The antibody covers a patch of a cation diffusion facilitator family transporter from Rhodospirillales, whose sequence here may represent just one domain. The patch spans neighbouring helices, a short loop and nearby strands, and mixes charged side chains with histidines and small stretches of hydrophobic surface.

Target: MRSLGVLMDRELPDSERKRVREVVLSHPEARGLHDLRTRSTGTGEHIEFHLELDPDLTLARAHDITDDIEQHLRAAFPTAEFTIHQEPAGLEDERLDHRLRR

Starting antibody Fv: VH: QVQLVQSGGGLVQPGGSLRVSCAASGFSLSYLAMDWVRQAPGKGFEWVGRSTGFTTAPTTEYAASVRGRFTISRHTSEDLLYLELNTVKTEDTAVYFCARLFFGDSDDRNSHAYIEIWGQGTMVTVSS VL: DIQMTQSPSSVSASVGDRVIITCRASQGIGSVLAWYQQKPGRAPRLLIYDASRLESGVPSRFSGRGSGTEFTLTINSLQPEDFATYYCQQSYSTTFTFGGGTKVEIK

In silico complex, binder last:
């Protein structure tokens, strides 16, 4: 019997991990993503990462952005569970800073 | 397998309007940022704009040269991306490419976008 | 906008030659630079991203170097399929800008 443990606890394939990055980083206020950890489980996936956001955002705004990203992730990975850790980012996303200053 | 197939284009008079279409094949564009980029005959490339589909940010962004005249829209259930060129000028003559963004390998800390997949290009000619 | 200047505008070379293409940015862009190859009538192909990282499926004879304002693309043993036009592109700014291109021609 093949080990079900291998299938249930593996990292997702590189193509799927890349897809997570593409969904998240498509949001213009997503400044970065790191420490992406993924597991294939018997019933779906478990996806965890740190989301870098503008440190000057209000808590409410940061929450709204994260919820929007999570909705897209849930649509792209309908059987997955997500754990998203918000973190302050530097000023790498000039486009986001520009809109916020206006 | 994974590709962007374009249609539309052609000849249009200055001040006129035209639509270029882009169909995703082998993937869904509904959760991804998509770009338009153009190349004037014998010239390099110019970024035109981006569409994202998020509700907490502007769904589109445009280069200054086309802002107010061009519109990017989506038909996400059909995996279609559109570029509507309005009030066109002769300097808008170019091959227009739709593009899917790439953000590096799975463990890459780089968060900047690059263009990995391009459509085949659609010629738009603005002439009297 | 960040201006990208490529040199040379063209180069004549033979199969087996080493070709070096230079790209300069009008301001510092870190390593946020890509190189593309375009053949006539075709869409571009991504070769290098983040200044030096080879895209999947690109032959190892291509390499990129640089940071800040100066960048190079090197083709270490030119093959017949490498005769094309090459473009650099910065994505440090939200407005992507491209170099003017370098056409690599058969000698």

All structures and binding effects here are computed, and none has been measured. Antibody residues carry H: or L: for the heavy or light chain, and target residues have no prefix. Numbering runs sequentially along each chain. Each mutant is built on and compared with the parent sequence, the best design up to that point.

The first mutant combines H:threonine 56 to aspartate with H:phenylalanine 102 to glutamine. H:Thr56, in CDR-H2, hydrogen-bonds to His27 and Asp68, makes backbone bonds with Arg61 and Asp68, and rests against Asp64 and Ile65. H:Phe102, in CDR-H3, lies against Lys18. Should the binder carry both edits, its predicted affinity falls sharply. No reliable pose emerges. A carboxylate beside Asp64 and Asp68 is plausibly repelled, though the lost ring may also matter.

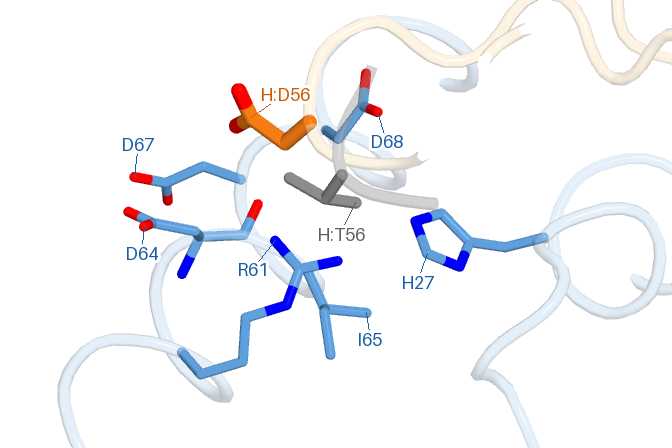
H:threonine 56 to aspartate near His27, Arg61, Asp64 and Asp68, with the old side chain gray, the new one orange and target residues blue. Only one of the repeated predictions is pictured each time, with dashes for its possible hydrogen bonds; the text goes by what most predictions agree on, which may be fewer bonds.

Next comes H:phenylalanine 103 to tyrosine. This CDR-H3 residue packs against Glu22 and Leu25 while its backbone bonds to Arg21. Following the edit, the complex shows about the same modelled binding, so the parent sequence stays. Tyrosine keeps those contacts, suggesting that the hydroxyl is tolerated but adds little.

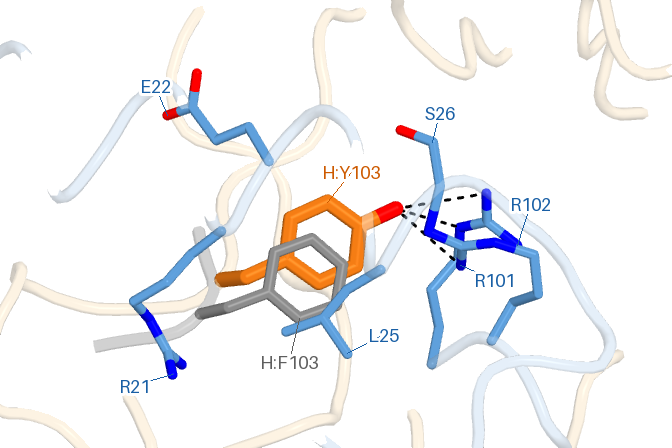
H:phenylalanine 103 to tyrosine beside Arg21, Glu22 and Leu25.

Two CDR-H3 edits follow, H:leucine 101 to methionine and H:aspartate 108 to arginine. H:Leu101 only grazes Glu22, and H:Asp108 has a backbone hydrogen bond with Arg21. The pair is worth a look because it is predicted to impair binding. Methionine still grazes Glu22, but the pose shifts, the new arginine just brushes Leu33 and Leu100, and both positions H:108 and H:105 lose their bonds to Arg21. Charge reversal near Arg21 is a plausible cause, though it is not tested alone.

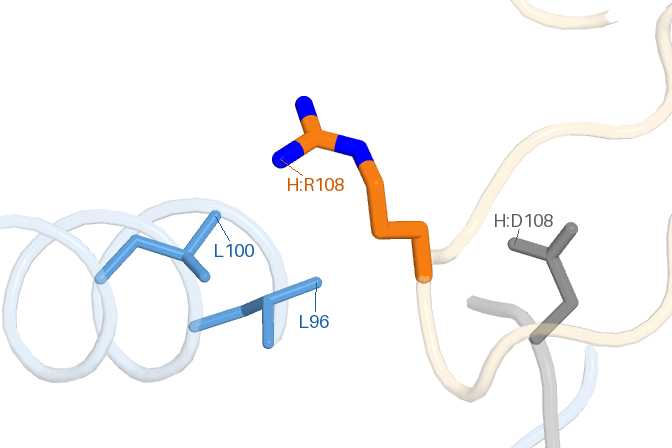
H:aspartate 108 to arginine near Leu96 and Leu100, with the old binder laid onto the new pose.

In CDR-H2, H:phenylalanine 54 to asparagine is paired with H:proline 58 to aspartate. The ring of H:Phe54 sits among Ser26, His27, Asp68, Ile69 and His72, while H:Pro58 has no lasting contact. With both edits, predicted affinity falls. Asparagine hydrogen-bonds to His27 and Asp68 and still touches His72, and the aspartate finds no partner. The pose moves, costing H:Thr55 its bonds to Asp68 and H:Thr56 its bond to His27. New polar contacts seem a poor exchange for the ring's packing, although losing proline may also loosen the loop.

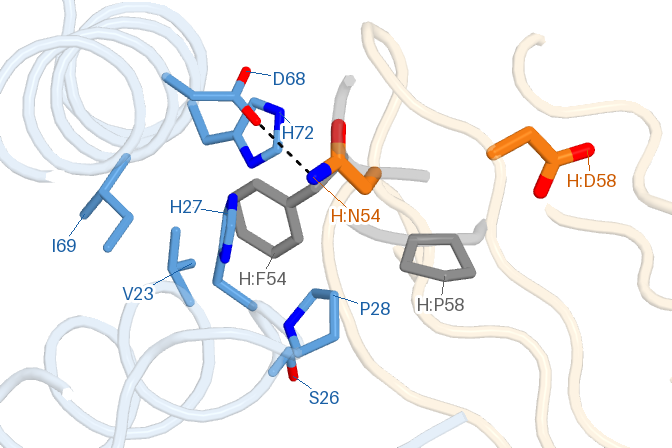
H:phenylalanine 54 to asparagine and H:proline 58 to aspartate, shown with Ser26, His27, Asp68, Ile69 and His72.

The next mutant carries H:tyrosine 31 to histidine and L:threonine 94 to serine. H:Tyr31, in CDR-H1, leans on His72 and Ala75, and L:Thr94, in CDR-L3, has no steady hold on the target. Following these edits, the complex shows improved computed binding, and this becomes the parent sequence. Histidine packs against Val23, His72 and Ala76, the serine stays out of contact, and H:Glu116 no longer sits close to the like-charged Glu22. The smaller ring may fit better between the helices, but neither edit is isolated.

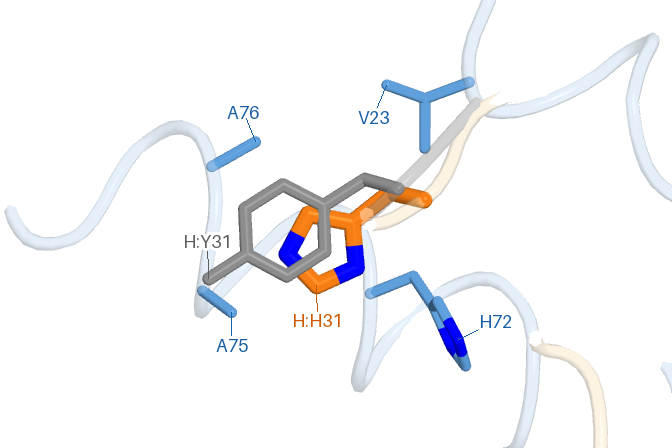
H:tyrosine 31 to histidine among Val23, His72, Ala75 and Ala76.

H:phenylalanine 103 to tyrosine returns on this background, where the phenylalanine still touches Arg21, Glu22 and Leu25. The edit leaves predicted binding about where it was and is not kept. Tyrosine adds a hydrogen bond to the Leu25 backbone, and H:Ser111 now packs on Leu25. However, H:Asp108 loses its bond to Arg21 and H:Glu116 approaches Glu22 again, so gains and losses may cancel.

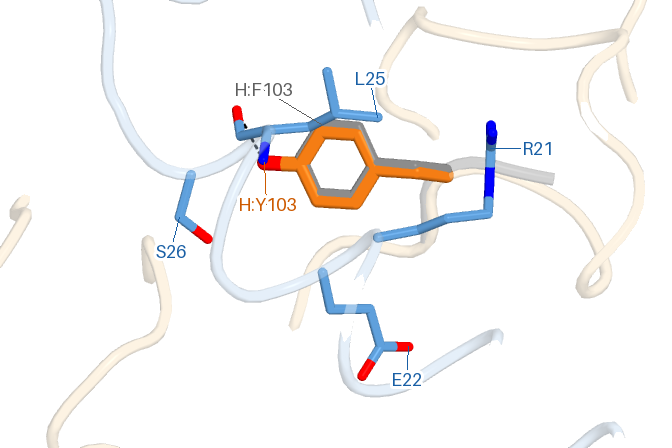
H:phenylalanine 103 to tyrosine with Arg21, Glu22, Leu25 and Ser26.

The following edit is H:threonine 55 to lysine, in CDR-H2. The threonine bonded to Asp68 in the starting design but has no steady contact in the current parent. Should the binder carry lysine here, its affinity is expected to rise, and the edit joins the parent sequence. H:Lys55 packs against Asp68, bonds to it through the backbone, and hydrogen-bonds to Gln71. Its reach and positive charge probably suit this acidic helix face, although no salt bridge appears.

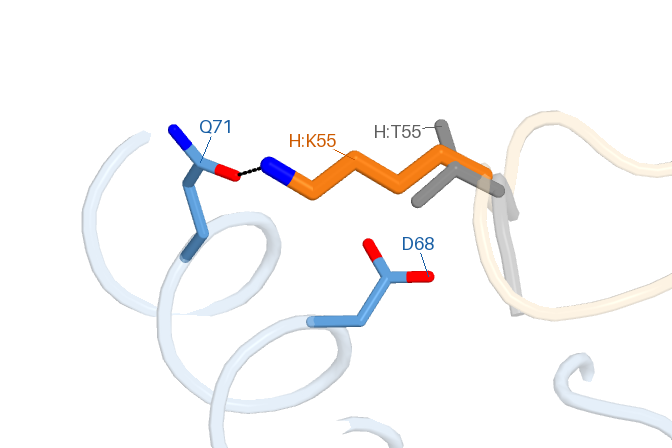
H:threonine 55 to lysine beside Asp68 and Gln71.

In CDR-H3, H:serine 106 to threonine alters a residue that rests on Arg17. Following the edit, the complex shows impaired binding in the model. Threonine gives up Arg17 for a backbone bond to Arg21, and H:Arg109 gains a hydrogen bond to His34. These contacts do not readily explain the decline.

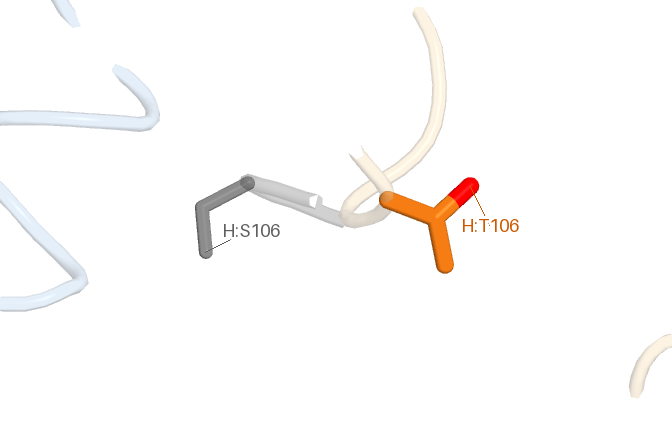
H:serine 106 to threonine, with the old binder laid onto the new pose and no target residue close enough to draw.

H:phenylalanine 54 to glutamine comes with H:arginine 109 to tyrosine. The phenylalanine fills the space between His27, Ile69 and His72, and the CDR-H3 arginine lies against His34. This pair is notable for a large predicted loss of binding. The model cannot place the antibody with confidence. Removing the ring is a likely contributor, but the share of each edit is unknown.

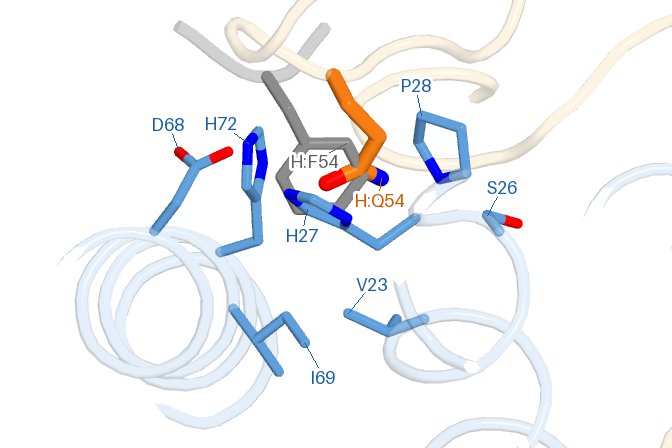
H:phenylalanine 54 to glutamine among Ser26, His27, Ile69 and His72.

Another mutant joins H:threonine 56 to glutamine with H:aspartate 105 to leucine. The threonine bonds to His27, Arg61 and Asp68, and the aspartate's backbone to Arg21. Should the binder carry both, its computed affinity drops steeply. Glutamine retains only packing on Asp68, and leucine scarcely reaches Arg21. H:Gly53 and H:Lys55 lose their backbone bonds to His72 and Asp68. H:Thr52 gains contact with Pro28 and H:Arg109 a salt bridge to Glu52, apparently too little to offset the disruption of both loops.

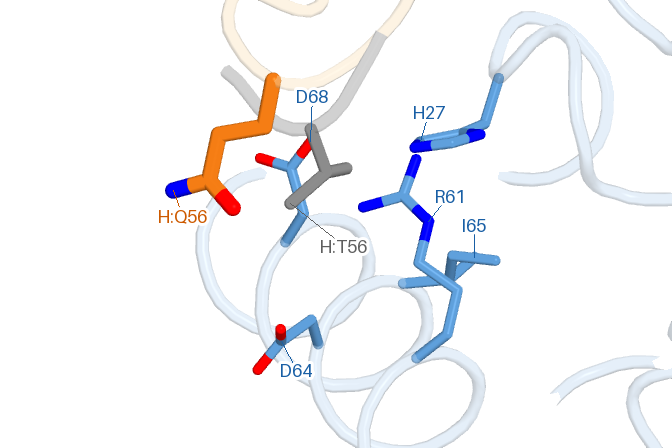
H:threonine 56 to glutamine near His27, Arg61, Asp64, Ile65 and Asp68.

H:alanine 33 to threonine is then combined with H:threonine 56 to asparagine. H:Ala33, in CDR-H1, packs on Ser26 and bonds to it through the backbone, while H:Thr56 links His27 to the Asp68 helix. Following these edits, modelled binding is greatly impaired, and no dependable pose is found. Asparagine may be unable to reproduce threonine's bonding geometry, and added bulk at Ser26 could contribute.

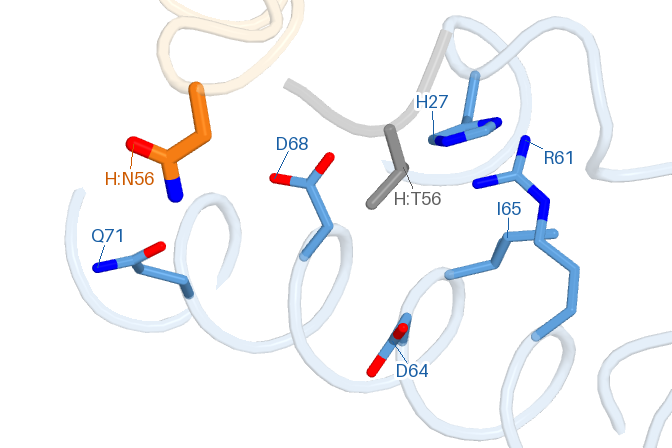
H:threonine 56 to asparagine near His27, Arg61 and Asp68, with the mutant laid onto the parent's pose.

The same positions next take H:alanine 33 to leucine and H:threonine 56 to isoleucine, again replacing the partners of Ser26 and of His27, Arg61 and Asp68. The mutant merits a look because it is predicted to impair binding severely. Leucine preserves the Ser26 contacts, whereas isoleucine only packs on Asp68. Contacts from H:Leu32 to Val23, H:Lys55's backbone to Asp68 and H:Ala57 to Pro28 disappear, while H:Thr52 gains Pro28 and H:Phe103 gains Ser26. Isoleucine is branched like threonine but lacks the hydroxyl, which suggests that a small, precisely placed hydrogen-bonding group matters here.

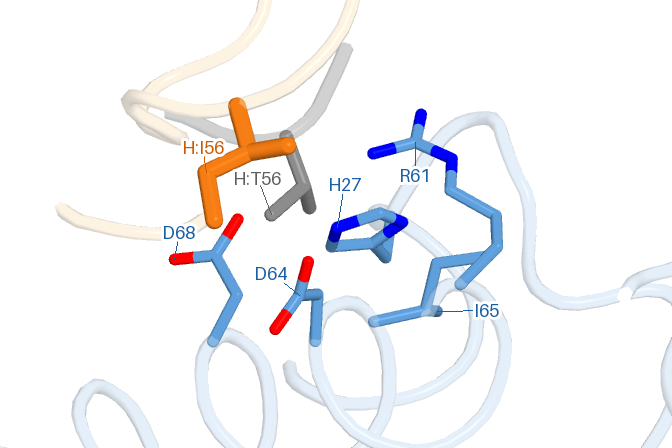
H:threonine 56 to isoleucine with His27, Arg61, Asp64, Ile65 and Asp68.

H:phenylalanine 54 to leucine is made alone, replacing the ring that touches Ser26, His27, Asp68, Ile69 and His72. Should the binder carry it, predicted affinity falls a long way. The antibody has no trustworthy placement. Hydrophobicity alone seems insufficient, and the site probably favors the size and flat face of a phenyl ring.

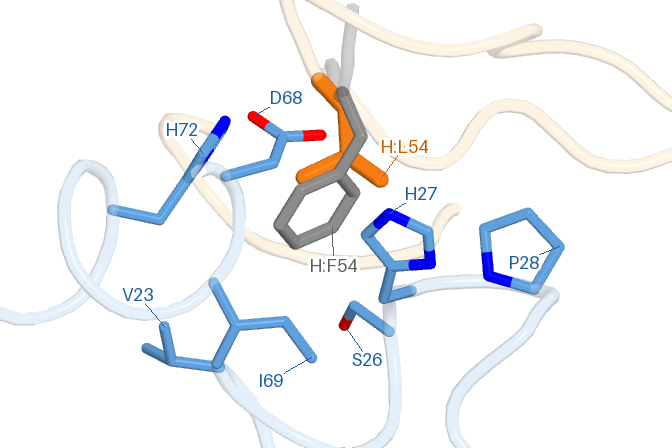
H:phenylalanine 54 to leucine among Ser26, His27, Asp68, Ile69 and His72.

H:phenylalanine 54 to tryptophan is paired with H:asparagine 110 to threonine. The first position occupies that same pocket, and the second, in CDR-H3, has a backbone bond to Arg21. Following the edits, the complex shows much weaker computed binding. Tryptophan keeps the old contacts, adds Val23 and Pro28, and bonds to the Ser26 backbone. Yet the pose shifts, threonine only skims Leu25 and Leu96, H:Ala33 loses its bond to Ser26, and H:Ser106 leaves Arg17. The larger ring may displace the antibody, or the lost Arg21 bond may be responsible.

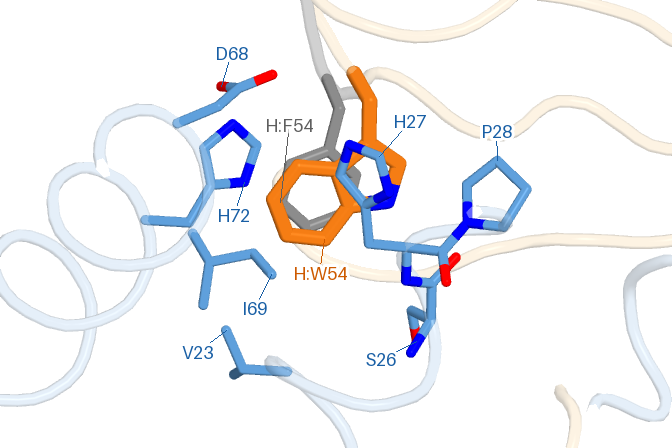
H:phenylalanine 54 to tryptophan with Val23, Ser26, His27, Pro28, Ile69 and His72.

H:glycine 104 to aspartate changes a CDR-H3 residue that lightly touches Lys18 and Arg21. It is of interest because it impairs predicted binding. Aspartate merely grazes Arg21, while H:Phe103 and H:Asp105 lose their backbone bonds to it and H:Ser106 leaves Arg17. Despite the nearby positive charges, glycine is probably more useful for the loop shape it permits.

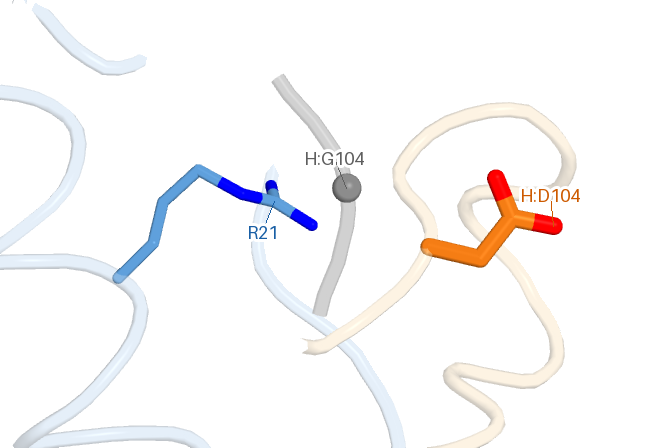
H:glycine 104 to aspartate beside Arg21.

H:leucine 32 to serine accompanies H:phenylalanine 54 to glutamine. The CDR-H1 leucine covers Glu22 and Val23, and the phenylalanine sits between His27 and His72. With both edits, expected affinity falls heavily, and the pose is unresolved. Each replaces a hydrophobic side chain with a polar one, but the cost of losing H:Leu32 cannot be separated out.

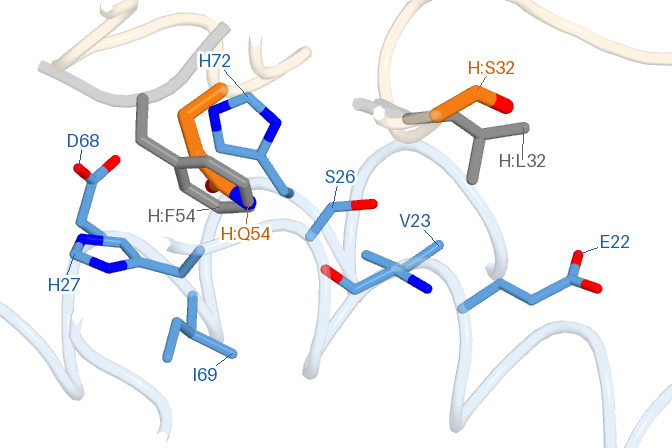
H:leucine 32 to serine and H:phenylalanine 54 to glutamine near Glu22, Val23, His27 and His72, with the mutant laid onto the parent's pose.

H:serine 111 to asparagine alters a CDR-H3 residue that hydrogen-bonds to the Arg31 backbone. Following the edit, modelled binding is essentially unchanged, and serine stays. Asparagine bonds to the Leu33 backbone instead and packs on Leu25 and Gly32. H:Thr52 gains Pro28, but H:Asp105 loses its Arg21 bond and H:Arg100 nears the like-charged Lys18. This looks like an even trade.

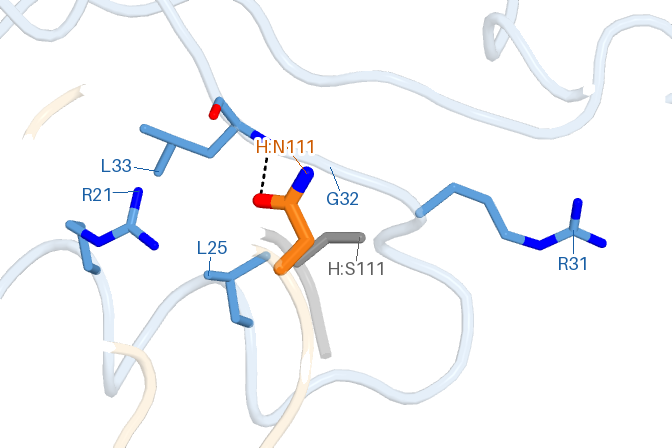
H:serine 111 to asparagine near Leu25, Arg31, Gly32 and Leu33.

H:glycine 53 to proline is combined with H:phenylalanine 103 to tyrosine. The CDR-H2 glycine has a backbone bond to His72, and the phenylalanine contacts Arg21, Glu22 and Leu25. The pair is worth a look because it is predicted to improve binding, and both edits are carried forward. Proline keeps the His72 bond and adds packing there, while tyrosine matches the old contacts. Since tyrosine alone changed little on earlier parents, proline is the likelier contributor, perhaps also by stiffening the loop, though it is never tested alone.

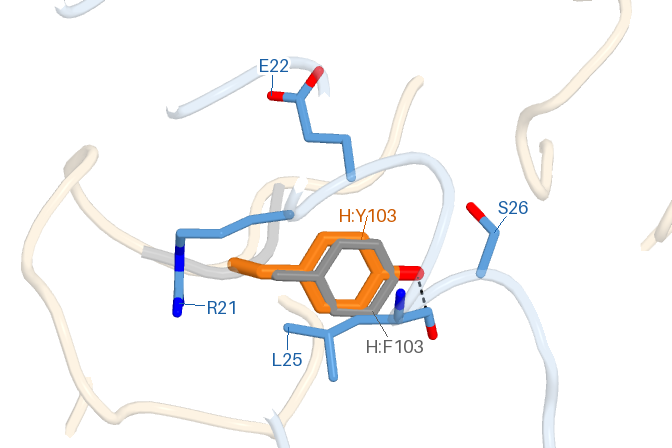
H:phenylalanine 103 to tyrosine next to Arg21, Glu22, Leu25 and Ser26.

This mutant is the best overall, with a confidently modelled interface and far better predicted binding than the start. It carries H:His31, H:Pro53, H:Lys55, H:Tyr103 and L:Ser94.

Final antibody Fv: VH: QVQLVQSGGGLVQPGGSLRVSCAASGFSLSHLAMDWVRQAPGKGFEWVGRSTPFKTAPTTEYAASVRGRFTISRHTSEDLLYLELNTVKTEDTAVYFCARLFYGDSDDRNSHAYIEIWGQGTMVTVSS VL: DIQMTQSPSSVSASVGDRVIITCRASQGIGSVLAWYQQKPGRAPRLLIYDASRLESGVPSRFSGRGSGTEFTLTINSLQPEDFATYYCQQSYSSTFTFGGGTKVEIK

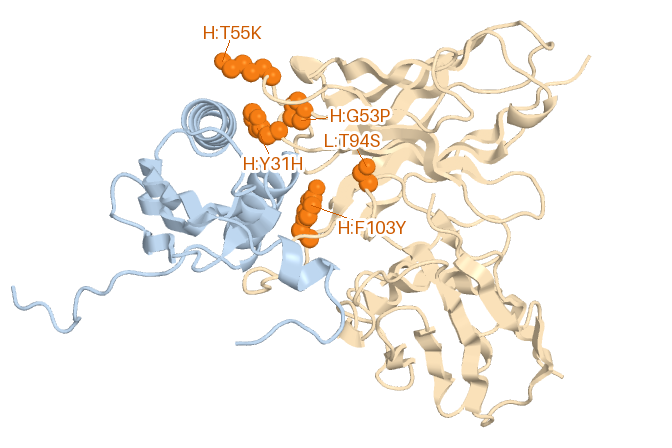
The whole final complex, with the target pale blue, the binder pale orange and the side chains that differ from the start as orange spheres.

The predictions favor a heavy-chain interface anchored by CDR-H2. The pocket bounded by His27, Ile69 and His72 prefers phenylalanine at H:54, and the site beside Asp68 prefers the small hydroxyl-bearing threonine at H:56, although its replacements all came with other edits. Lysine at H:55 suits the acidic helix face. Histidine at H:31 and proline at H:53 pack against His72, each having arrived in a favorable pair, while H:Leu32 and H:Ala33 cover Val23 and Ser26.

In CDR-H3, the predictions favor a loop that presents its backbone to Arg21, with glycine at H:104, serine at H:106 and either phenylalanine or tyrosine at H:103. Complementary charges complete the final interface: H:Arg100 with Glu22, H:Asp107 with Arg17 and H:Glu116 with Lys18. The models argue against replacing H:Phe54 or H:Thr56, placing an acid beside Asp64 and Asp68, or gaining new contacts at the cost of the pose and the backbone bonds to Arg21.